The target was a resolvase N-terminal domain from an unclassified Mesorhizobium, possibly one domain of a longer protein. Resolvases are enzymes that cut and rejoin DNA at specific sites.

Target sequence: MTAPHETALYVRCPNGDSNRESADDYSDVVTRLSPEWRVIVCKDQIQWILQRIDGKRHGRTRWVGRSYLRDRDALIQVCRTNLGEIDPIALSALSTLPEMIGVQS

The site combined a helix (Ile89, Ser92, Ala93, Thr96), strand residues including Val30 and Val41, and the loops around them. It offered greasy patches beside polar, charged loop edges. The binder was a nanobody, numbered here sequentially along the chain rather than by an antibody scheme.

Starting binder sequence: DVQLVESGGGLVQPGGSLRLSCAASESISSLDPMAWYRQGPGEQRELVAVIYGQRYKTYADSVKGRFTISRDNAKNMVYLLMSNLRPEDTAVYYCNRLDGGPWGQGTQVTVSS

Here is the predicted structure of the unmutated complex.
């Protein structure tokens, strides 16, 4: 939104409609990394979120944010830290992201 | 393998507009990143625009504000709307999945007065 908070700025991305960031069918997925991990763009497009499956709610797969990043190289490093080797297709998708998300031109 | 056919190129005056189309021979997942590339005379192929999922789009600095990538998953189509064209946009334009595959023939865009 407008004013930055430490961690709260990243947590304030909108969540809670049919196109929720926790939904398995969320529309702005950058790439799937594995059956349990994916990278998305938050609804406000100000950060990338590394997500992991957090089980199911009412029979539906639910995804939870584990890391929130705006720097591409940091995002790739965090993905490696959590998953080790990244599938080449997924790495290609991550490598084409801009150096920083949300930078206005 | 998925075949991609580019179309919509042509000769246009500076400041003009074109819409390029990319038709896929098979269904493309709405989650597969799709991209437009271009290759000018004597140049290396360069990435122009990417669409990840349905809404998140990125652009090369040289085309920001002038080009728009979009997709229509029901029709298996990807588009590049080019506005305010300049002579330096002259190139053969290609679409592809971001992870690469066989390149199509491309579509020639020529911007000349």
């Amino acid at each position: 939104m407008t004013a930055p908070h430490e961690t709260a700025l990243y947590v304030r991305c909108p969540n809670g409609d049919s196109n929720r960031e926790s939904a398995d069918d969320y529309s702005d997925v950058v790439t799937r990394l594995s059956p349990e991990w994916r990278v998305i763009v938050c609804k406000d497009q100000i950060q990338w979120i590394l997500q992991r499956i957090d089980g199911k709610r009412h029979g539906r797969t639910r995804w939870v944010g584990r890391s929130y990043l705006r720097d591409r190289d940091a995002l790739i490093q965090v993905c490696r830290t959590n998953l080790g080797e990244i599938d080449p297709i997924a790495l290609s998708a991550l490598s084409t992201l801009p150096e920083m998300i949300g930078v206005q031109s | 393998d998925v075949q991609l056919v580019e179309s919509g190129g042509g000769l246009v005056q500076p400041g003009g507009s074109l819409r390029l189309s990319c038709a896929a021979s098979e269904s493309i997942s709405s989650l597969d990143p799709m991209a437009w590339y271009r290759q000018g005379p004597g140049e290396q192929r360069e990435l122009v625009a990417v669409i990840y999922g349905q809404r998140y789009k990125t652009y090369a600095d040289s085309v920001k504000g002038r080009f728009t990538i979009s997709r229509d998953n029901a029709k298996n189509m990807v588009y590049l709307l080019m506005s305010n064209l300049r002579p330096e946009d002259t190139a053969v334009y290609y679409c592809n999945r971001l992870d690469g595959g066989p390149w199509g023939q491309g579509t020639q865009v020529t911007v000349s007065s």

No binder described here was ever made or assayed; the structures and the binding effects alike are computed.

In the starting model, binder Leu31 sat against target Val29, Tyr52 and Leu98 met the Thr96 region, and Arg55 paired its charge with target Asp28. Binder Tyr56 lay against Val41 and Ile101, Thr58 against Pro98, and Asp99 against Ile89. This was the first running best.

The first mutant carried the edit Y52M, in the second binding loop (CDR2). Tyr52 had rested on target Val30 and Leu97 and hydrogen-bonded to Thr96, through both its side chain and its backbone. According to the prediction, Y52M made the binder worse at holding the target, and Tyr52 was kept. The model could not place Met52 dependably, so its contacts are unknown. Methionine is greasy but cannot form tyrosine's side-chain hydrogen bonds, which may have been part of the cost.

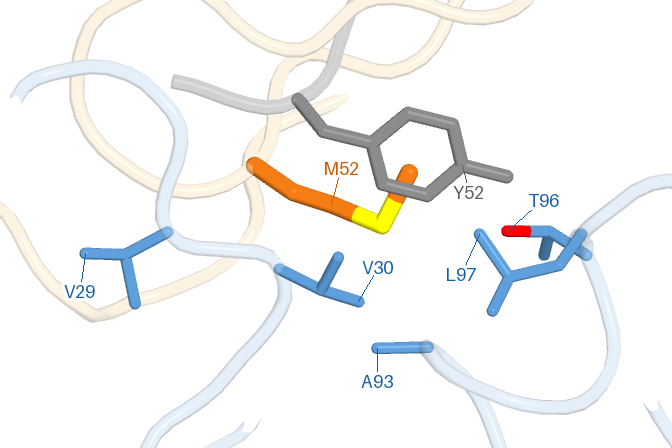
Y52M in close-up, old side chain gray, new one orange and target residues blue, including Val30, Thr96 and Leu97. In every panel, a dashed line is a polar contact in that particular model; the text follows the consensus of the predictions, so the two can differ.

The next mutant joined two edits, T58N + L98R. Thr58, in CDR2, had touched target Pro98; Leu98, in the third loop (CDR3), had lain against Ala93 and Thr96. For the T58N + L98R variant, we'd expect binding to be weaker than the running best's, so neither edit was carried forward. Neither new side chain had a trustworthy placement. A long, charged arginine probably suited the small patch formed by Ala93 and Thr96 poorly, but the pair does not show which edit cost more.

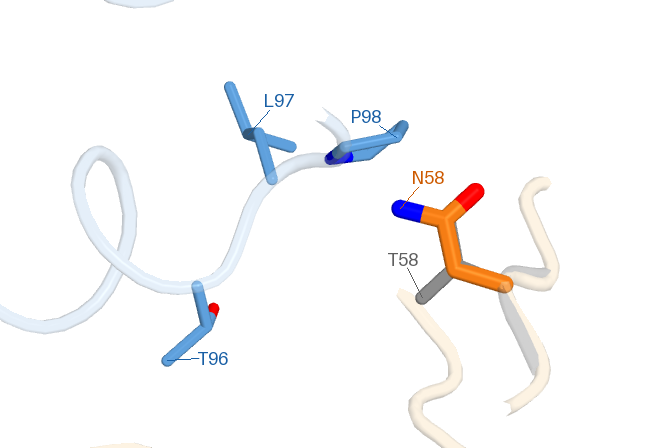
T58N + L98R laid onto the earlier design's pose, with target Thr96, Leu97 and Pro98.

L31Q came next, in the first loop (CDR1), where Leu31 had touched only target Val29. Should L31Q be adopted, the prediction was that the target would be held more tightly; it was adopted, and became the running best. Gln31 kept the contact with Val29 and added side-chain hydrogen bonds to the backbone of Asp24 and Tyr26. The likely reason is that a polar side chain could use the exposed polar groups of this target loop, which leucine could not.

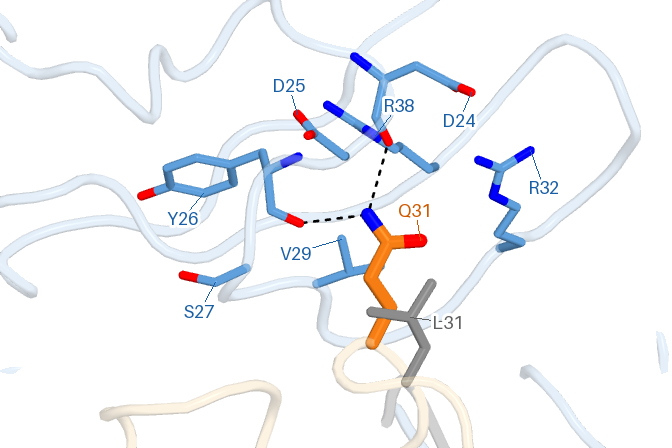
L31Q in close-up, with target residues including Asp24, Tyr26 and Val29.

A single change was then made to the binder: P33I. Pro33, also in CDR1, had only grazed target Val29 and Val30. The predicted outcome for binding was a large decline, and proline stayed. Ile33 could not be positioned reliably, so contacts do not explain the size of the loss. Isoleucine is greasy too, but it lacks the ring that stiffens proline's backbone, and a change in loop shape is one possible cause.

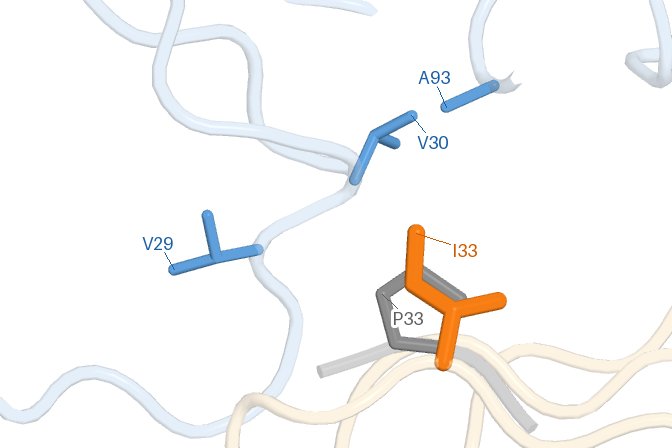
P33I in close-up, with target Val29, Val30 and Ala93.

Y56K + D99S followed. Tyr56, in CDR2, had covered target Val41 and Ile101, while Asp99, in CDR3, had lain against Ile89. With Y56K + D99S applied, binding to the target was presumably much reduced, and the running best was unchanged. The model gave no dependable position for either new residue. Lysine's charge probably fitted poorly beside the greasy Val41 and Ile101, though the share owed to D99S cannot be separated.

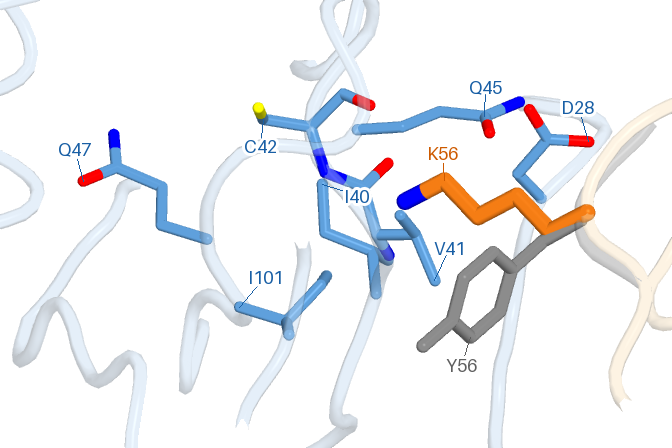
Y56K laid onto the earlier design's pose, with target residues including Val41, Gln45 and Ile101.

The edit S30N was tried alone in CDR1, where Ser30 had come only lightly near target Ser27. According to the prediction, S30N made the binder no better or worse at holding the target, and serine was retained. Asn30 did make fuller contact with Ser27. One more polar contact at a loop edge was perhaps too small a gain to show.

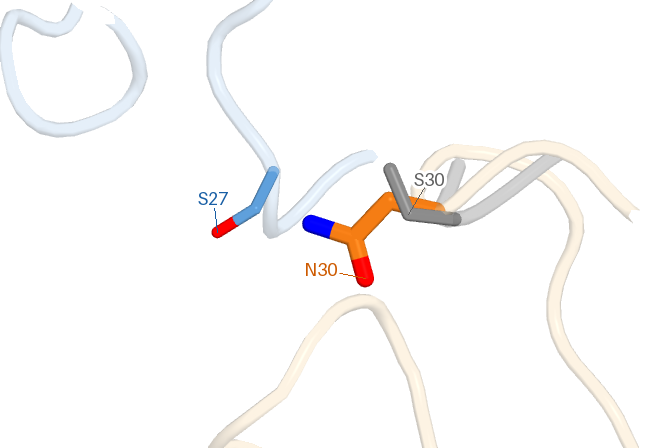
S30N in close-up, with target Ser27.

Position 56 was tested again, this time with a single edit, Y56W. The tyrosine still lay against target Val41 and Ile101. For the Y56W variant, we'd expect binding to be far weaker than the running best's, and Tyr56 stayed. Trp56 had no reliable placement. Tryptophan is aromatic as well, so aromaticity alone was evidently not enough; its greater bulk may not have fitted the space.

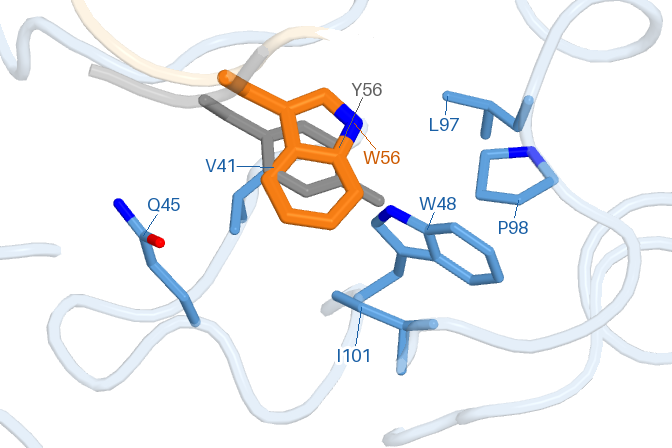
Y56W in close-up, with target residues including Val41, Trp48 and Ile101.

The mutant L98V trimmed a CDR3 side chain that had lain against target Ala93 and Thr96. Should L98V be adopted, the target would, by prediction, be held more tightly; the edit was carried forward into a new running best. Val98 kept both contacts, and its backbone gained a hydrogen bond to Ser92. Elsewhere, binder Pro33 settled more fully against Val30. The smaller side chain may have let the loop sit closer to the helix.

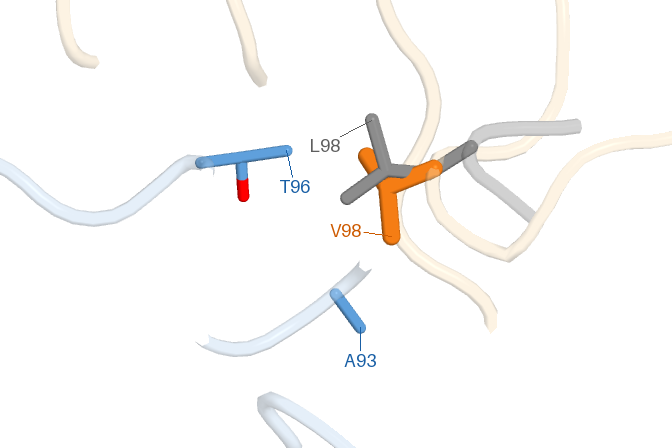
L98V in close-up, with target Ala93 and Thr96.

K57I exchanged a charged CDR2 residue for a greasy one. Lys57 had held no lasting contact with the target. The predicted outcome for binding was essentially no change, and lysine remained. Ile57 also stayed clear of the target, which fits the flat result. A new hydrogen bond from the backbone of binder Arg55 to target Gln45 brought no visible benefit.

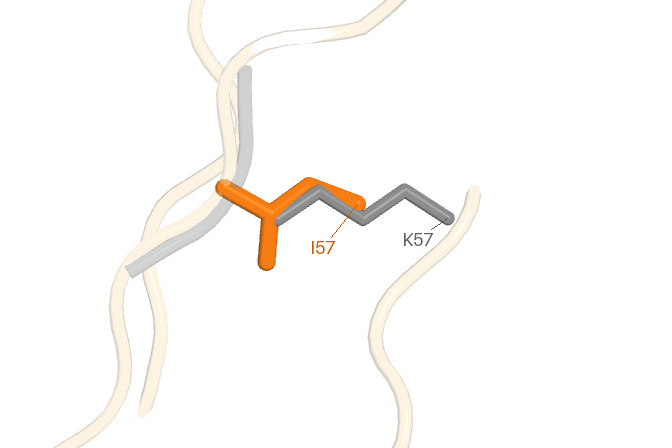
K57I in close-up; no target residue is near enough to be drawn.

V50T + Y56V changed two CDR2 residues together. Val50 had skimmed target Thr96, while Tyr56 now covered Gln45 as well as Val41 and Ile101. With V50T + Y56V applied, binding to the target was presumably much reduced, and both original residues were kept. Neither replacement could be placed with confidence. Valine is greasy but much smaller than tyrosine, so it probably left part of this patch uncovered; the part played by V50T is unknown.

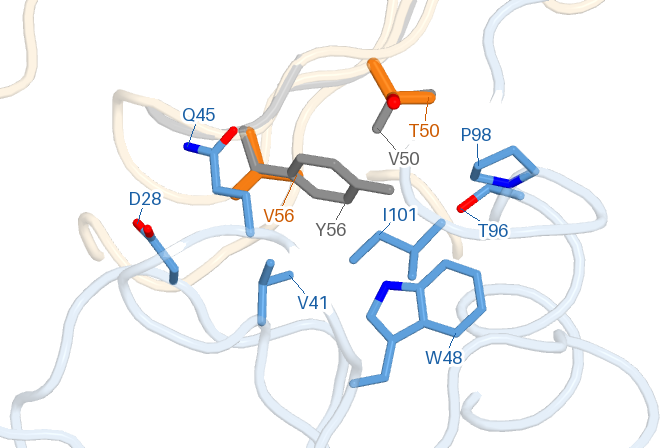
V50T + Y56V laid onto the earlier design's pose, with target residues including Val41, Thr96 and Ile101.

Q31H returned to CDR1. Gln31 was hydrogen-bonding to the backbone of target Asp24 and Tyr26 and touching Asp25, Ser27 and Val29. According to the prediction, Q31H made the binder worse at holding the target, so glutamine stayed. His31 kept only a faint contact with Val29, and the backbone hydrogen bond from binder Val98 to Ser92 was lost too. Binder Arg55 gained contact with Asp28, apparently without making up the difference. Histidine is polar, but its ring has a different shape from glutamine's flexible chain and probably could not reach the same groups.

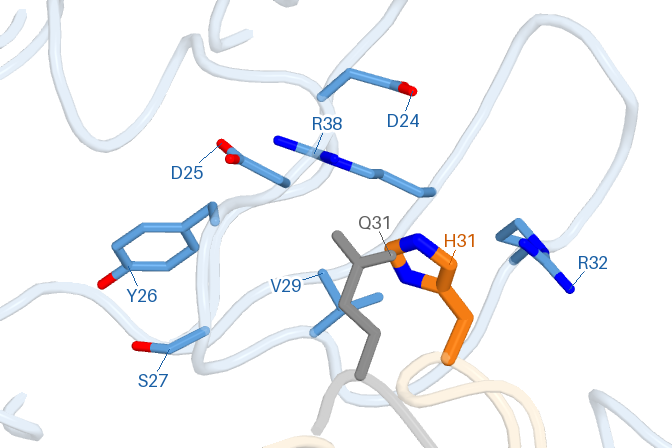
Q31H in close-up, with target residues including Asp24, Tyr26 and Val29.

S30N + Y52I paired edits in two loops. Ser30 had only skimmed target Ser27; Tyr52 had rested on Val30 and Leu97 and hydrogen-bonded to Thr96. For the S30N + Y52I variant, we'd expect binding to be stronger than the running best's, and both edits were carried forward. Asn30 now hydrogen-bonded to Asn15, backbone to backbone, and through its side chain to the backbone of Gly16. Ile52 lay against Asp28, Val30 and Val41. These contacts came at the price of the Arg55 salt bridge to Asp28 and a hydrogen bond from the Gln54 backbone to the same residue. The new polar contacts around Asn30 may have outweighed those losses, but the pair does not divide the credit.

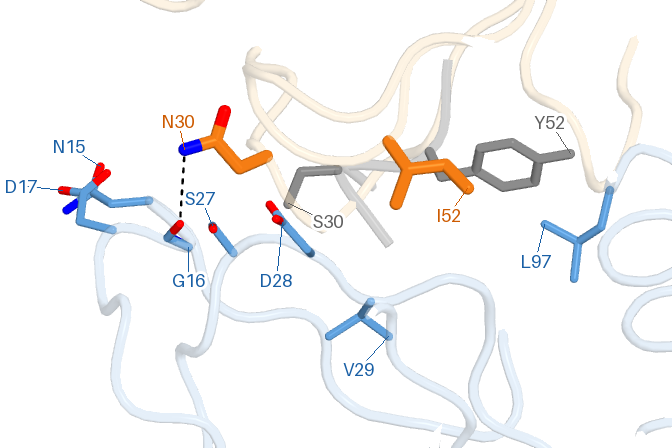
S30N + Y52I in close-up, with target residues including Asn15, Gly16, Asp28 and Val29.

P33I + V98L was built on that new background. Pro33 touched target Val30, and Val98 touched Ala93 and Thr96 while its backbone hydrogen-bonded to Ser92. Should P33I + V98L be adopted, the target would, by prediction, be held far more weakly; the running best stood. Neither new residue was placed reliably, so the contacts cannot divide the blame. Both replacements bring a differently shaped greasy side chain to a close-packed area, which may have disturbed the fit.

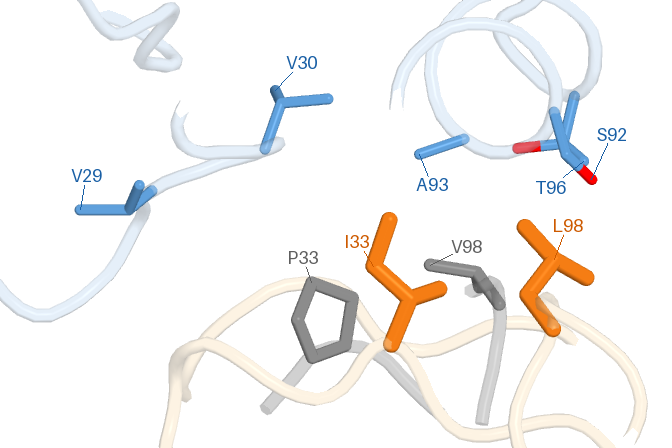
P33I + V98L in close-up, with target residues including Val30, Ser92 and Thr96.

Another change was made to the binder: Q31L + V98L. Gln31 now hydrogen-bonded to the backbone of target Cys13, Asp24 and Tyr26, and Val98 held its place by the helix. The predicted outcome for binding was a large decline, and neither edit was kept. Both leucines lacked a dependable position. Leu31 could not form glutamine's side-chain hydrogen bonds, a likely part of the loss, but the two effects remain mixed.

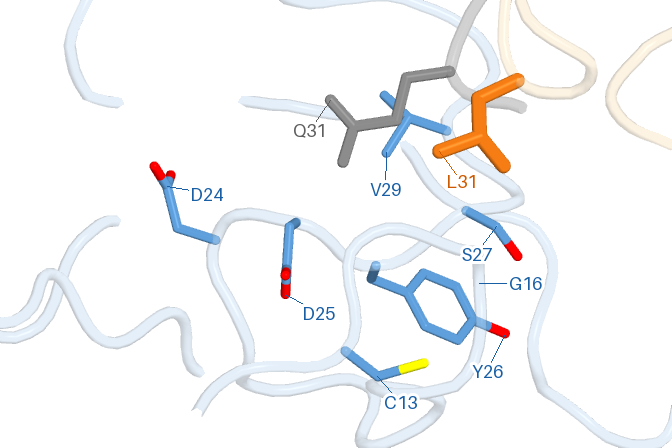
Q31L in close-up, with target residues including Cys13, Asp24 and Tyr26.

I28L + Q31L moved both edits into CDR1. Ile28 had no lasting contact with the target, whereas Gln31 had the same three hydrogen bonds as before. With I28L + Q31L applied, binding to the target was presumably much reduced, and the running best was left alone. The model again gave no trustworthy placement. Loss of glutamine's polar contacts is the simplest partial explanation, although I28L could have disturbed the loop from within.

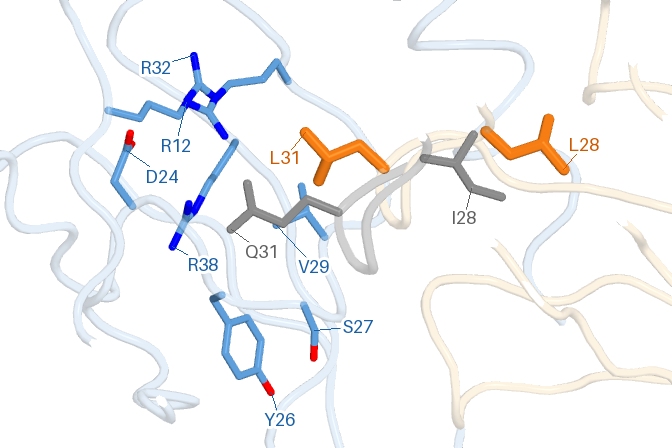
I28L + Q31L in close-up, with target residues including Asp24, Tyr26 and Val29.

G100D added a negatively charged side chain in CDR3, where Gly100 had made no lasting target contact. According to the prediction, G100D made the binder worse at holding the target, and glycine was kept. Asp100 made no lasting contact either, so the contacts do not explain the decline. Glycine gives a backbone unusual freedom, and losing it may have mattered.

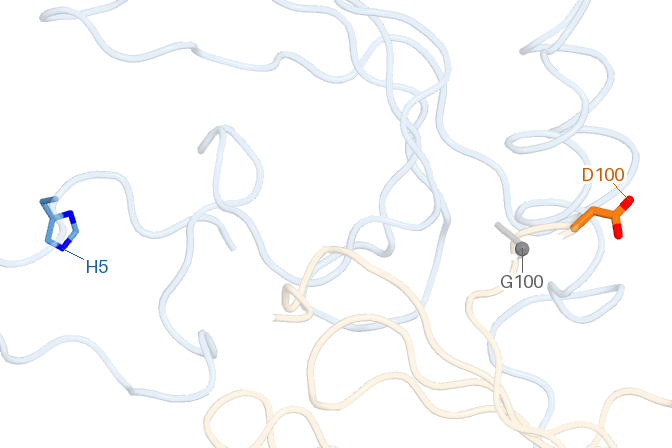
G100D in close-up, with target His5.

P33I was then tried alone on the current background, where Pro33 touched target Val30. For the P33I variant, we'd expect binding to be far weaker than the running best's, so proline stayed. This time the new residue could be placed, and Ile33 still touched Val30. The losses lay next door: binder Gln31 gave up its hydrogen bonds to Asp24 and Tyr26 and its contact with Val29. Arg55 regained its salt bridge to Asp28, seemingly too little to compensate. Changing proline probably shifted the loop that positions Gln31.

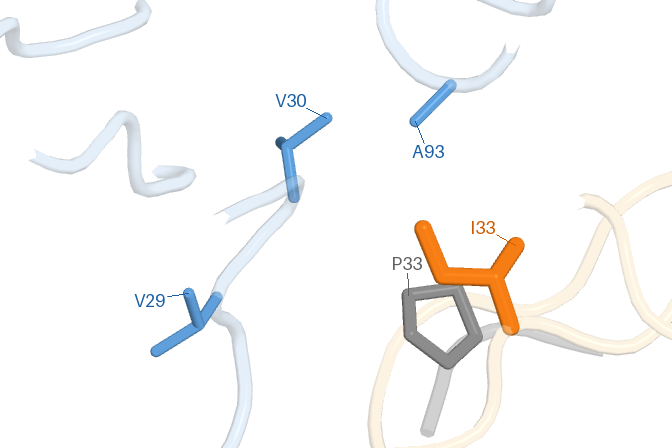
P33I in close-up, with target Val29, Val30 and Ala93.

R97Q removed a positive charge from CDR3. Arg97 had sat close to target Arg12, like charge near like. Should R97Q be adopted, the target would, by prediction, be held about equally tightly, and arginine was retained. Gln97 made no lasting contact. Easing the repulsion seemed to be worth little, perhaps because binder Asp32 and Asp99 already offered Arg12 opposite charges.

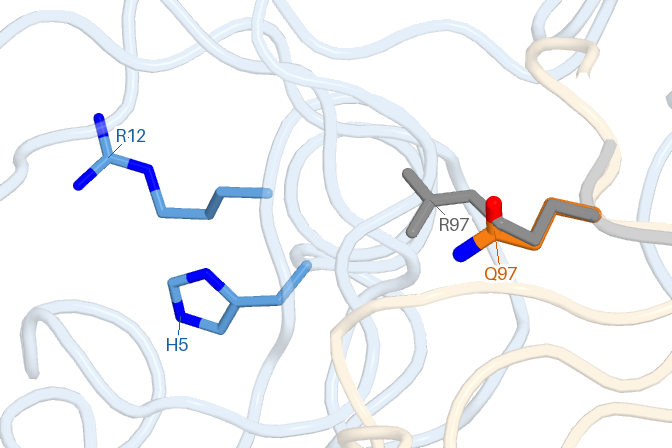
R97Q in close-up, with target His5 and Arg12.

One further change was made to the binder: S29D, in CDR1. Ser29 had hydrogen-bonded to the backbone of target Cys13 and lain against Pro14 and Asn15. The predicted outcome for binding was a decline, and serine was kept. Asp29 held none of those contacts steadily. Serine is small and neutral, and the larger, negatively charged aspartate probably suited this tight spot less well.

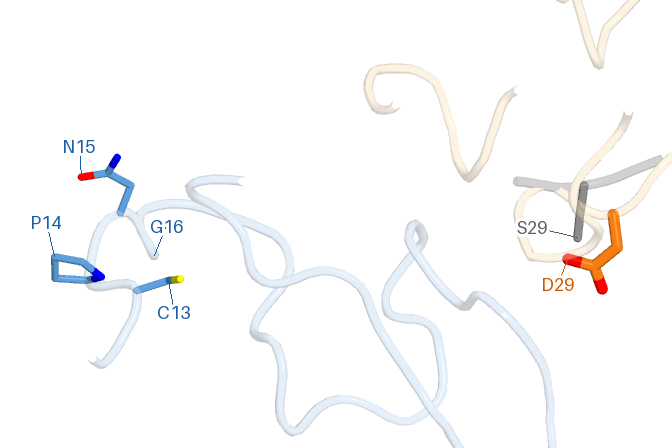
S29D in close-up, with target Cys13, Pro14, Asn15 and Gly16.

The overall best was therefore the mutant that had taken in L31Q, L98V and S30N + Y52I. Its binding is predicted to be far stronger than the starting design's, with a confidently modelled interface.

Final binder sequence: DVQLVESGGGLVQPGGSLRLSCAASESISNQDPMAWYRQGPGEQRELVAVIIGQRYKTYADSVKGRFTISRDNAKNMVYLLMSNLRPEDTAVYYCNRVDGGPWGQGTQVTVSS

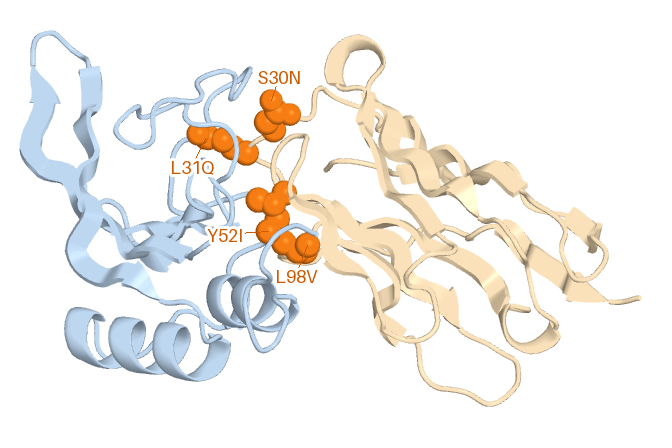
The whole final complex, target pale blue and binder pale orange, with the side chains that differ from the start as orange spheres.

Taken together, the predictions favor a binder that meets this target's loops with neutral polar side chains and its helix and strands with well-sized greasy ones. At binder position 31, glutamine suited the backbone of Cys13, Asp24 and Tyr26; leucine and histidine each looked weaker there. Next to it, Ser29 was best left small and uncharged. Asn30 did little by itself in an earlier background, but was part of a favorable pair with Ile52, so its own worth is unsettled. So is that of Ile52, though methionine at the same position looked unfavorable in the starting design.

Position 56 wanted tyrosine against Val41, Gln45 and Ile101. Tryptophan alone was strongly disfavored, as were lysine and valine, though those two were tested only alongside other edits. At position 98, valine was favored over leucine beside Ala93 and Thr96, and arginine appeared only in an unfavorable pair. Pro33 is best left alone, since isoleucine was costly on its own in two backgrounds. Gly100 also looked worth keeping, for reasons the contacts do not show.

Asp32 and Asp99 are sensible to retain as partners for Arg12, although neither was tested alone. Positions 57 and 97 looked tolerant of the single edits tried there, so they offer freedom more than grip. The main things to avoid are charge or a poor fit in the greasy patches, and any edit that disturbs the first loop's hold on the target's backbone.